# Shaping an antibody against an Orientia TPR protein

The starting design is an antibody Fv set against the helices of a TPR repeat family protein from Orientia tsutsugamushi.

Target: MLLIDNYDIAIKHKPDLAEAYMNKGVALRKLGQHQEAIKKFNLAIKYQPGFAEAYMNKGDTLKQLGQREKAIKNFELAIKYNPGLIAPYISNVLKKLEMQ

Starting design: VH: QVQLQESGPGLVKPSETLSLTCSVSGGSVSLYSWTWIRQPPGKGLEWVGYIYPSGIINYNPSLKSRITISVAPSKNHFSLELTSMTAADTAVYYCARWDFEDRKPFRYWGQGTLVTVSS VL: DIVMTQSPVSLPVTPGEPASISCNSSQSLSDDVDDIFFDWYLQKPGQSPKLMIYLVSNRYFGVPDRFSGSGSGTDFTLKISRVEAEDVGVYYCMQNDQNPYTFGPGTRVDIK

Predicted structure:
């Protein structure tokens, strides 16, 4: 059974489970389905406002798509909601984006 | 209640530098995103620049070589400097809180301050 | 740069009648990637601009339900179902989707 199938089963049983949407988004991004991944990260944020990991993953996906302004907006929110665990990675990414 | 107030000179000589300050009350200047927007008399709105909480700044490319935006957390202010002023820079200058979080915007504007470049 | 255009330039209205304002962007906003950061602002005489509609169609806090926004791609519309005297002013569309952020030139709404 594919990882996406497992997340779809979880969503079917608990359609407001933010972590399942976030994990599905990560899997979709690894498959190169960036637009669909962003839709899942948006659902994760909808069901859990302040979900720092979802903002970080959305920012990464937007950066890969060349969406500089939108990526920065999402990375800033990731730092806001989880400054200690995420900030070193995100600070390096933001410095690179600022130089563009 | 977030409140913003622009302050600075109303009159600037050509070739000189404009310095404007936005005083913020009802929230920390370090926690939010801020922008400057200007409006020449009788004309439309022009975005000047945007500063993120991390200190990253995006400038309007048409102004980038002349513009500095900065934050002074100890005074709870943020500022605009615009060098080499000309008559084309005469405008009402607005400061604003310009956030978007949890898919909702926060837009709080100052009253605006007219800056005239006298020949 | 994304150039925003608006029509009409001036819109005289009779109170109680509907009004419609169009805004076009010079290139498609990024609706296939993420939210479309497209706004409508009202600047009443002597005041700073106030946000009315965000993300194309969402009313900002305190905005009456007679205001509605729609659109996609390059074509966006603001509608007022029944214009009231307090609605007088200049309406600006704005994209804050791509740098530089740009405003439309404005549509002046006045009472006939």
């Amino acid at each position: 059974m594919l990882l996406i199938d497992n997340y779809d089963i979880a969503i079917k049983h608990k359609p407001d489970l933010a972590e399942a949407y976030m994990n599905k988004g990560v899997a979709l991004r690894k498959l190169g389905q960036h637009q669909e991944a962003i839709k899942k990260f948006n659902l994760a944020i909808k069901y859990q406002p302040g979900f720092a990991e979802a903002y970080m993953n959305k920012g990464d996906t937007l950066k890969q798509l060349g969406q500089r302004e939108k990526a920065i907006k999402n990375f800033e929110l990731a730092i806001k909601y989880n400054p200690g665990l995420i900030a070193p990675y995100i600070s390096n990414v933001l410095k690179k984006l600022e130089m563009q | 209640q977030v409140q913003l107030q622009e302050s600075g000179p109303g009159l600037v000589k050509p070739s000189e530098t404009l310095s404007l300050t936005c005083s913020v009350s009802g929230g920390s200047v370090s926690l939010y995103s801020w922008t400057w927007i200007r409006q020449p008399p009788g004309k439309g709105l022009e975005w000047v620049g945007y500063i993120y909480p991390s200190g990253i700044i995006n400038y309007n490319p048409s102004l980038k070589s002349r513009i500095t935006i900065s934050v002074a957390p100890s005074k709870n202010h943020f500022s605009l400097e615009l060098t080499s002023m000309t008559a084309a820079d005469t405008a009402v200058y607005y400061c604003a809180r310009w956030d978007f979080e949890d898919r909702k915007p926060f837009r709080y504007w100052g009253q605006g301050t007219l800056v005239t470049v006298s020949s | 740069d994304i150039v925003m255009t608006q029509s009409p330039v001036s819109l005289p209205v009779t109170p109680g009648e509907p009004a419609s304002i169009s805004c076009n962007s010079s290139q498609s906003l990024s609706d296939d990637v993420d939210d479309i950061f497209f706004d409508w602002y009202l600047q009443k005489p002597g005041q700073s601009p106030k946000l009315m509609i965000y993300l194309v169609s969402n009313r900002y806090f305190g905005v009456p339900d007679r205001f509605s926004g729609s659109g996609s791609g390059t074509d966006f519309t603001l509608k007022i179902s029944r214009v009231e005297a307090e609605d007088v002013g200049v309406y600006y569309c704005m994209q804050n989707d791509q740098n530089p952020y740009t405003f439309g030139p404005g549509t002046r709404v006045d009472i006939k």

Numbering is sequential along each chain. The heavy-chain loops meet target E69, E76 and K80, while light-chain aspartates pair with target K58 and K70. Every structure and binding outcome here is computed, not measured.

## Round 1

Problem: Assess whether heavy-chain I56L/F100Y with light-chain D97S is likely to gain or lose predicted affinity.

Solution: A large loss is predicted. In the starting design, CDR-H2's I56 packs against target L94 and E98, CDR-H3's F100 grazes target L77, and CDR-L3's D97 pairs with target K70. Serine cannot keep that salt bridge, but the variant has no reliable pose to confirm a cause.

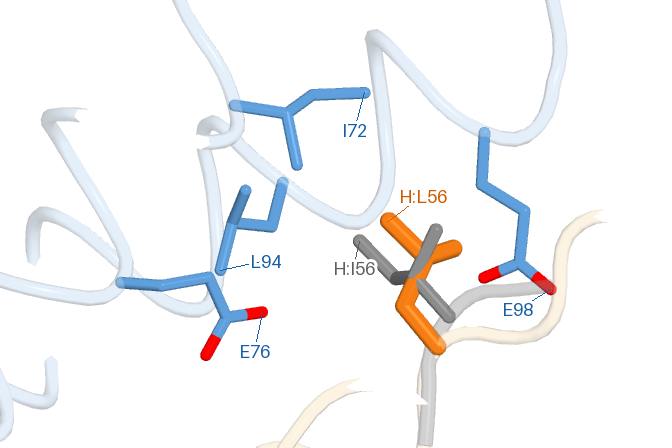
Heavy-chain I56L near target L94 and E98, with the old side chain gray, the new orange and target residues blue. The close-ups each come from a single predicted structure, whose polar contacts are dashed; the description keeps to bonds found in a majority of the models.

## Round 2

Problem: Could heavy-chain Y52A/I57N/N58W strengthen modelled binding?

Solution: No, predicted binding falls sharply, and placement is uncertain. In CDR-H2, Y52 and N58 hydrogen-bond to target E69, while I57 skims target E98. Alanine also removes Y52's packing on target I72, K73 and E76, plausibly a costly loss.

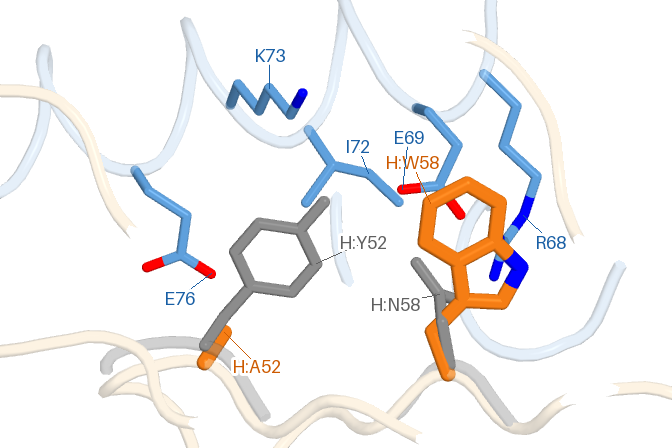
Heavy-chain Y52A/N58W overlaid on the earlier pose, near target E69 and I72.

## Round 3

Problem: Is light-chain F37L/N96G/Y101F a favourable change?

Solution: No, it is predicted to be unfavourable, with no dependable pose. CDR-L1's F37 rests on target K70, and the backbone of CDR-L3's N96 bonds to target K73. Phenylalanine lacks the hydroxyl that nearby Y101 offers target E69, which may matter.

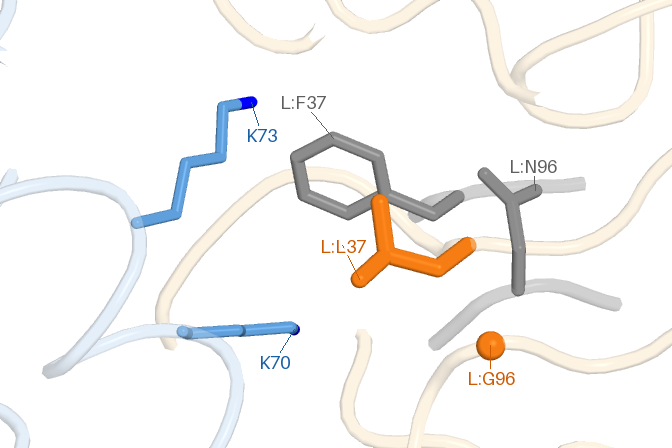
Light-chain F37L/N96G beside target K70 and K73.

## Round 4

Problem: Is heavy-chain W34S/Y50H expected to gain or lose affinity?

Solution: It is expected to gain, and becomes the current lead. Position 34 in CDR-H1 makes no steady contact either way, while CDR-H2's new H50 just reaches target E69. Smaller side chains may let the loops resettle: heavy-chain F100 now packs on target L77 and bonds to target K80, though some other contacts fade.

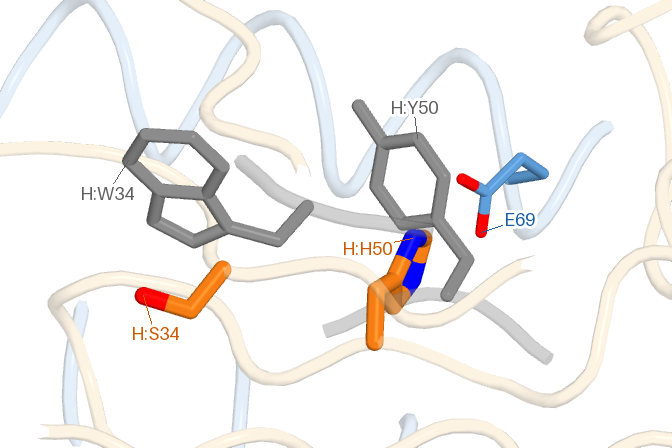
Heavy-chain W34S/Y50H with target E69.

## Round 5

Problem: Could heavy-chain F100W with light-chain N96W improve predicted binding?

Solution: No, it is predicted to weaken binding. Both tryptophans pack on target K73, but heavy-chain position 100 loses its backbone bond to target K80, and light-chain D34 and D35 lose their polar links to target K70. The extra bulk may displace CDR-L1.

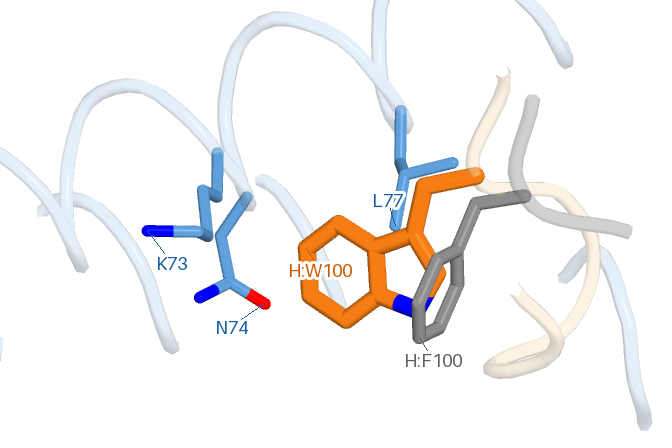
Heavy-chain F100W near target K73 and L77.

## Round 6

Problem: Is heavy-chain Y52Q with light-chain V33Y/Y101I favourable?

Solution: No, the prediction is strongly unfavourable, without a trustworthy pose. Both replaced tyrosines hydrogen-bond to target E69 in the current lead. CDR-L1's V33 fits against target Q35 and K39, where a ring may be too large.

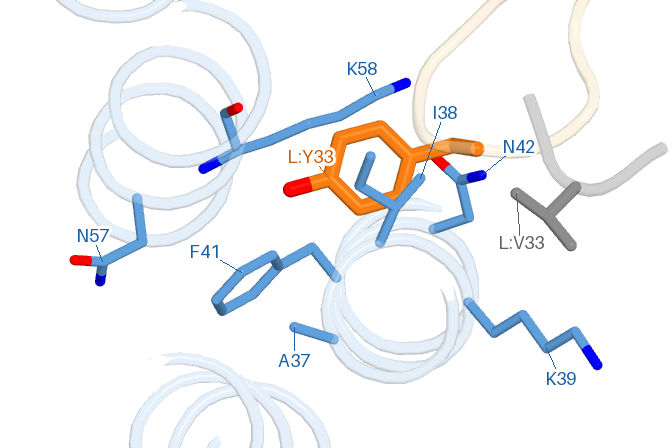
Light-chain V33Y overlaid on the earlier pose, near target I38, K39 and N42.

## Round 7

Problem: Assess how heavy-chain S54A/F100L with light-chain D31E/V33D affects computed affinity.

Solution: Computed affinity drops. Heavy-chain L100 keeps its packing, but A54 in CDR-H2 retains only the backbone bond to target E76. In CDR-L1, E31 loses the bond to target Q35, D33 gives up valine's packing, and D34 loses its salt bridges to target K58 and K70. New hydrogen bonds elsewhere apparently cannot compensate.

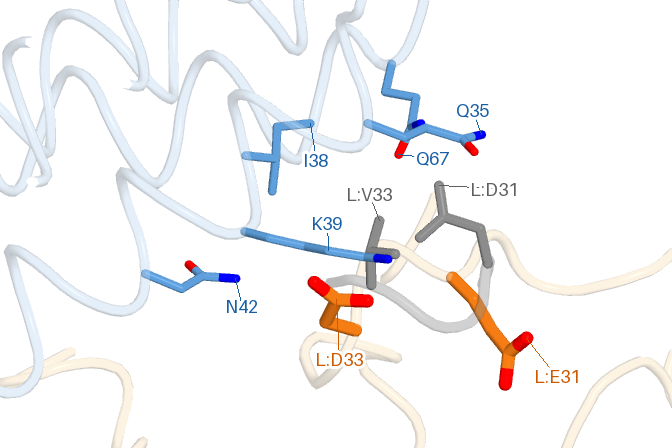
Light-chain D31E/V33D near target Q35, K39 and N42.

## Round 8

Problem: Could heavy-chain L31A/E101G with light-chain N99S boost predicted binding?

Solution: Yes, modelled binding improves, and this becomes the current lead. The mutated positions, in CDR-H1, CDR-H3 and CDR-L3, touch the target lightly at most, before and after. Glycine may free CDR-H3, where F100 adds packing on target K73 and E76, and D102 gains a salt bridge to target K80.

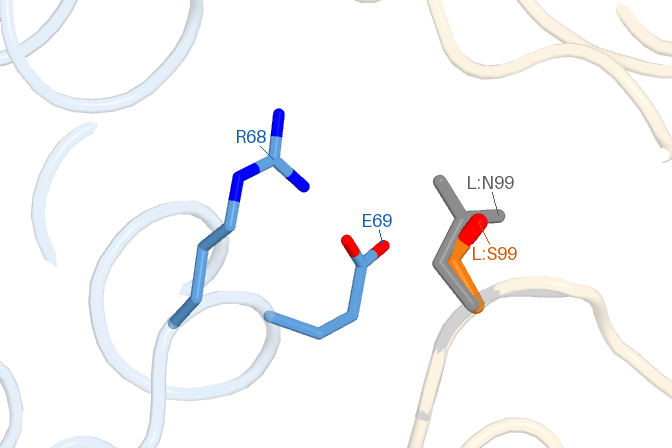
Light-chain N99S beside target R68 and E69.

## Round 9

Problem: Is heavy-chain S54R with light-chain D34Y/F37D/S99H favourable?

Solution: No, it is predicted to be much worse and cannot be placed confidently. Arginine may crowd the spot where heavy-chain S54 bonds to target E76. The light-chain mutations remove D34's charge opposite target K58 and F37's ring against target K70 and K73. S99 has little contact to lose.

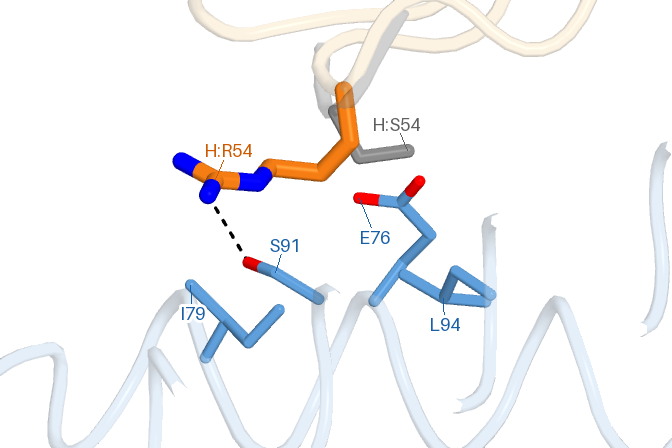
Heavy-chain S54R near target E76 and L94.

## Round 10

Problem: Is heavy-chain S54R/I57Y/D102H with light-chain V33Y predicted to gain or lose affinity?

Solution: A steep loss is expected, with the pose unresolved. Histidine removes the charge that heavy-chain D102 offers target K80. The other mutations enlarge residues facing target E76, E98 and I38, so crowding may contribute.

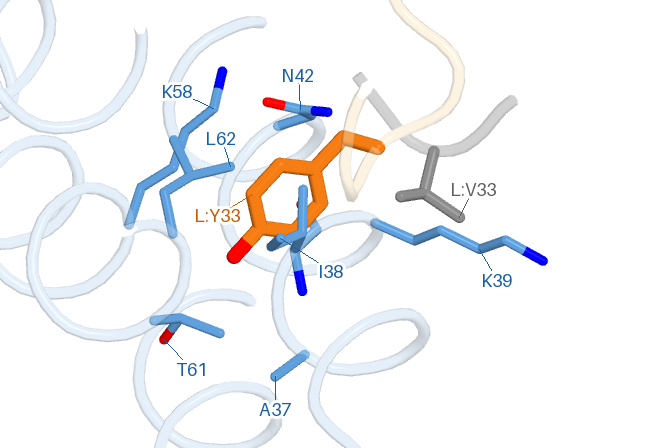
Light-chain V33Y overlaid on the earlier pose, near target I38, K39 and K58.

## Round 11

Problem: Could heavy-chain I56L/P105Y with light-chain F37T strengthen modelled binding?

Solution: No, predicted binding stays about level, and the current lead stands. Heavy-chain L56 adds packing on target I72, while light-chain T37 only brushes target K70 and K73, so the effects may cancel. CDR-H3 position 105 has no steady contact either way.

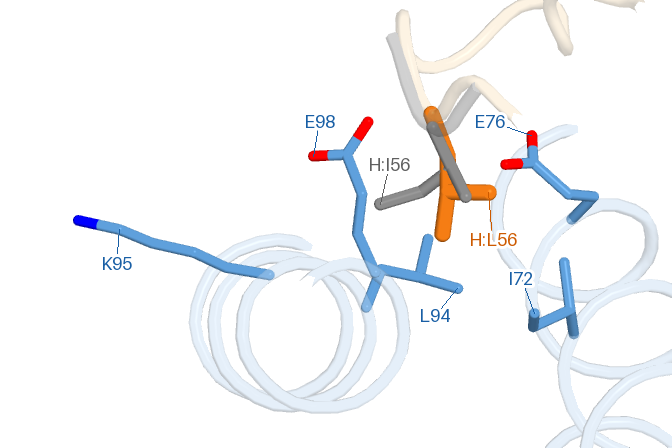
Heavy-chain I56L among target I72, L94 and E98.

## Round 12

Problem: Is heavy-chain Y52H/G101A with light-chain V33Y/Y101K favourable?

Solution: No, predicted binding is far weaker, and no reliable pose emerges. Lysine might suit target E69 by charge, but both tyrosines that bond to it are gone. Added bulk near target L77 and I38, from the other mutations, could also contribute.

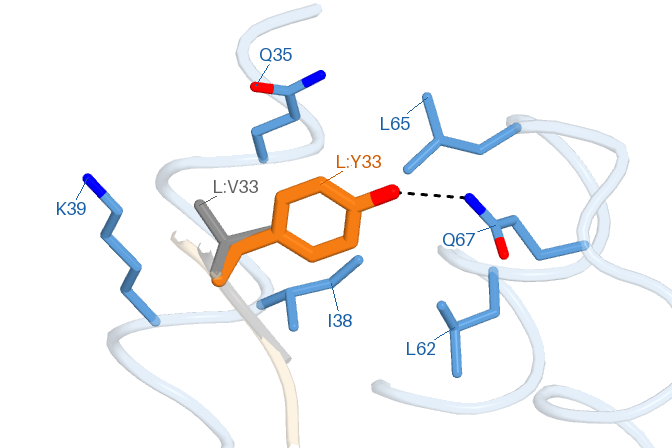
Light-chain V33Y near target Q35, I38 and L65.

## Round 13

Problem: Assess the predicted affinity of heavy-chain Y52I/D102E with light-chain F37Y.

Solution: It is expected to fall a long way. Light-chain Y37 preserves its packing, and heavy-chain E102 keeps the salt bridge but loses the bond to target Y81. Heavy-chain I52 contacts only target E76, and N58 releases target R68 and E69, suggesting that CDR-H2's polar network has unravelled.

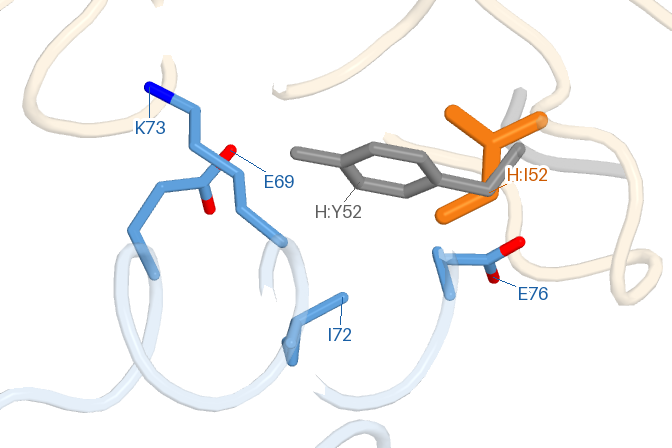
Heavy-chain Y52I near target E69, I72 and E76.

## Round 14

Problem: Could heavy-chain I56L/F100I/F106T boost computed binding?

Solution: Yes, a gain is predicted, making this the current lead. L56 again reaches target I72, and I100 keeps the packing on target K73, E76 and L77 without a ring. CDR-H3 position 106 makes no steady contact. Since I56L also appears in neutral and losing rounds, it cannot take sole credit.

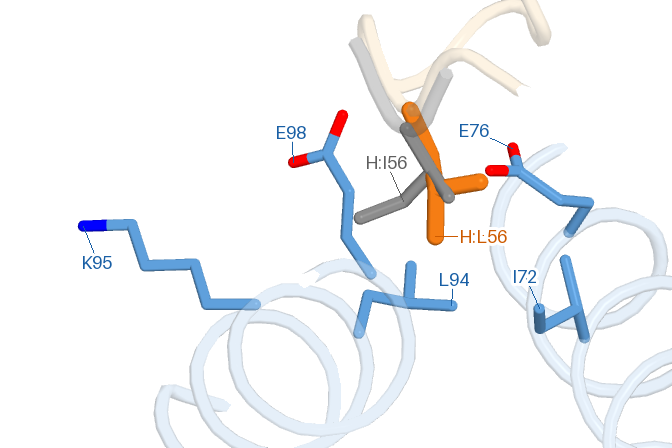
Heavy-chain I56L against target I72, L94 and E98.

## Round 15

Problem: Is heavy-chain H50Y/G101E/R103G favourable?

Solution: No, it is predicted to be very unfavourable. Y50 bonds to target E69, but heavy-chain Y52 and N58 lose their bonds to it, perhaps displaced by the larger ring. In CDR-H3, positions 101 and 103 lose their faint contacts with target L77, N42 and K46.

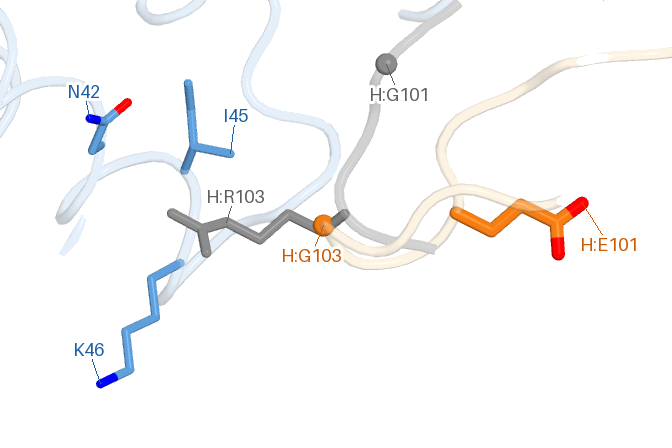
Heavy-chain G101E/R103G with target N42 and K46.

## Round 16

Problem: Is heavy-chain W98F/R103G/P105Y with light-chain F37T expected to gain or lose affinity?

Solution: It is predicted to gain, and becomes the current lead. None of the new CDR-H3 residues steadily contacts the target, and light-chain T37 trades packing for a light touch on target K73. The benefit seems indirect: heavy-chain H50 now bonds to target E69, Y52 packs on it, and V29's backbone bonds to target K80. No single mutation is isolated.

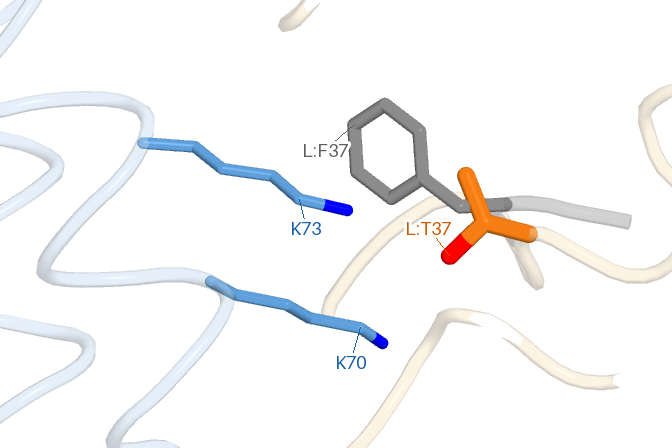
Light-chain F37T beside target K70 and K73.

## What the predictions favor

The best design combines rounds 4, 8, 14 and 16. Its modelled interface is confident, and its predicted binding is far better than the start's.

Final design: VH: QVQLQESGPGLVKPSETLSLTCSVSGGSVSAYSSTWIRQPPGKGLEWVGHIYPSGLINYNPSLKSRITISVAPSKNHFSLELTSMTAADTAVYYCARFDIGDGKYTRYWGQGTLVTVSS VL: DIVMTQSPVSLPVTPGEPASISCNSSQSLSDDVDDITFDWYLQKPGQSPKLMIYLVSNRYFGVPDRFSGSGSGTDFTLKISRVEAEDVGVYYCMQNDQSPYTFGPGTRVDIK

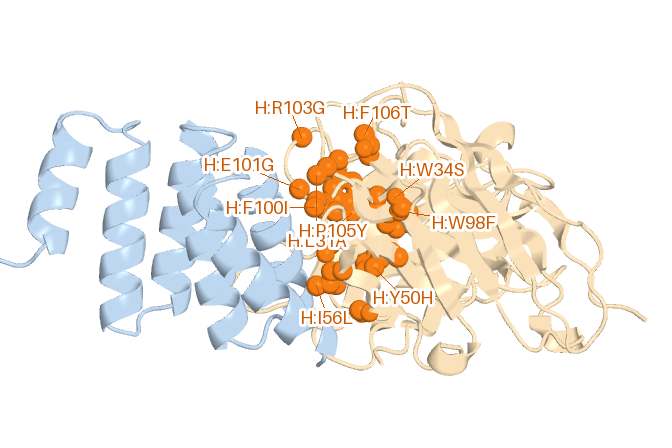
The final complex, with the target pale blue, the binder pale orange and side chains that differ from the start as orange spheres.

The predictions favor surrounding target E69 with hydrogen-bond donors: heavy-chain H50, Y52 and N58, and light-chain Y101. They favor a small hydroxyl at heavy-chain 54 for target E76, and aspartates at heavy-chain 102 and light-chain 34 and 97 for target K80, K58 and K70. Aliphatic side chains suit heavy-chain 56 against target I72 and L94, heavy-chain 100 against target L77, and light-chain 33 against target I38 and L65.

They argue against replacing heavy-chain Y52 or light-chain Y101, removing those aspartates, or adding bulk at heavy-chain 54 or light-chain 33, although these changes are only ever tested alongside others. Every predicted gain includes smaller side chains at positions with little or no target contact, perhaps giving the main contacts room to settle.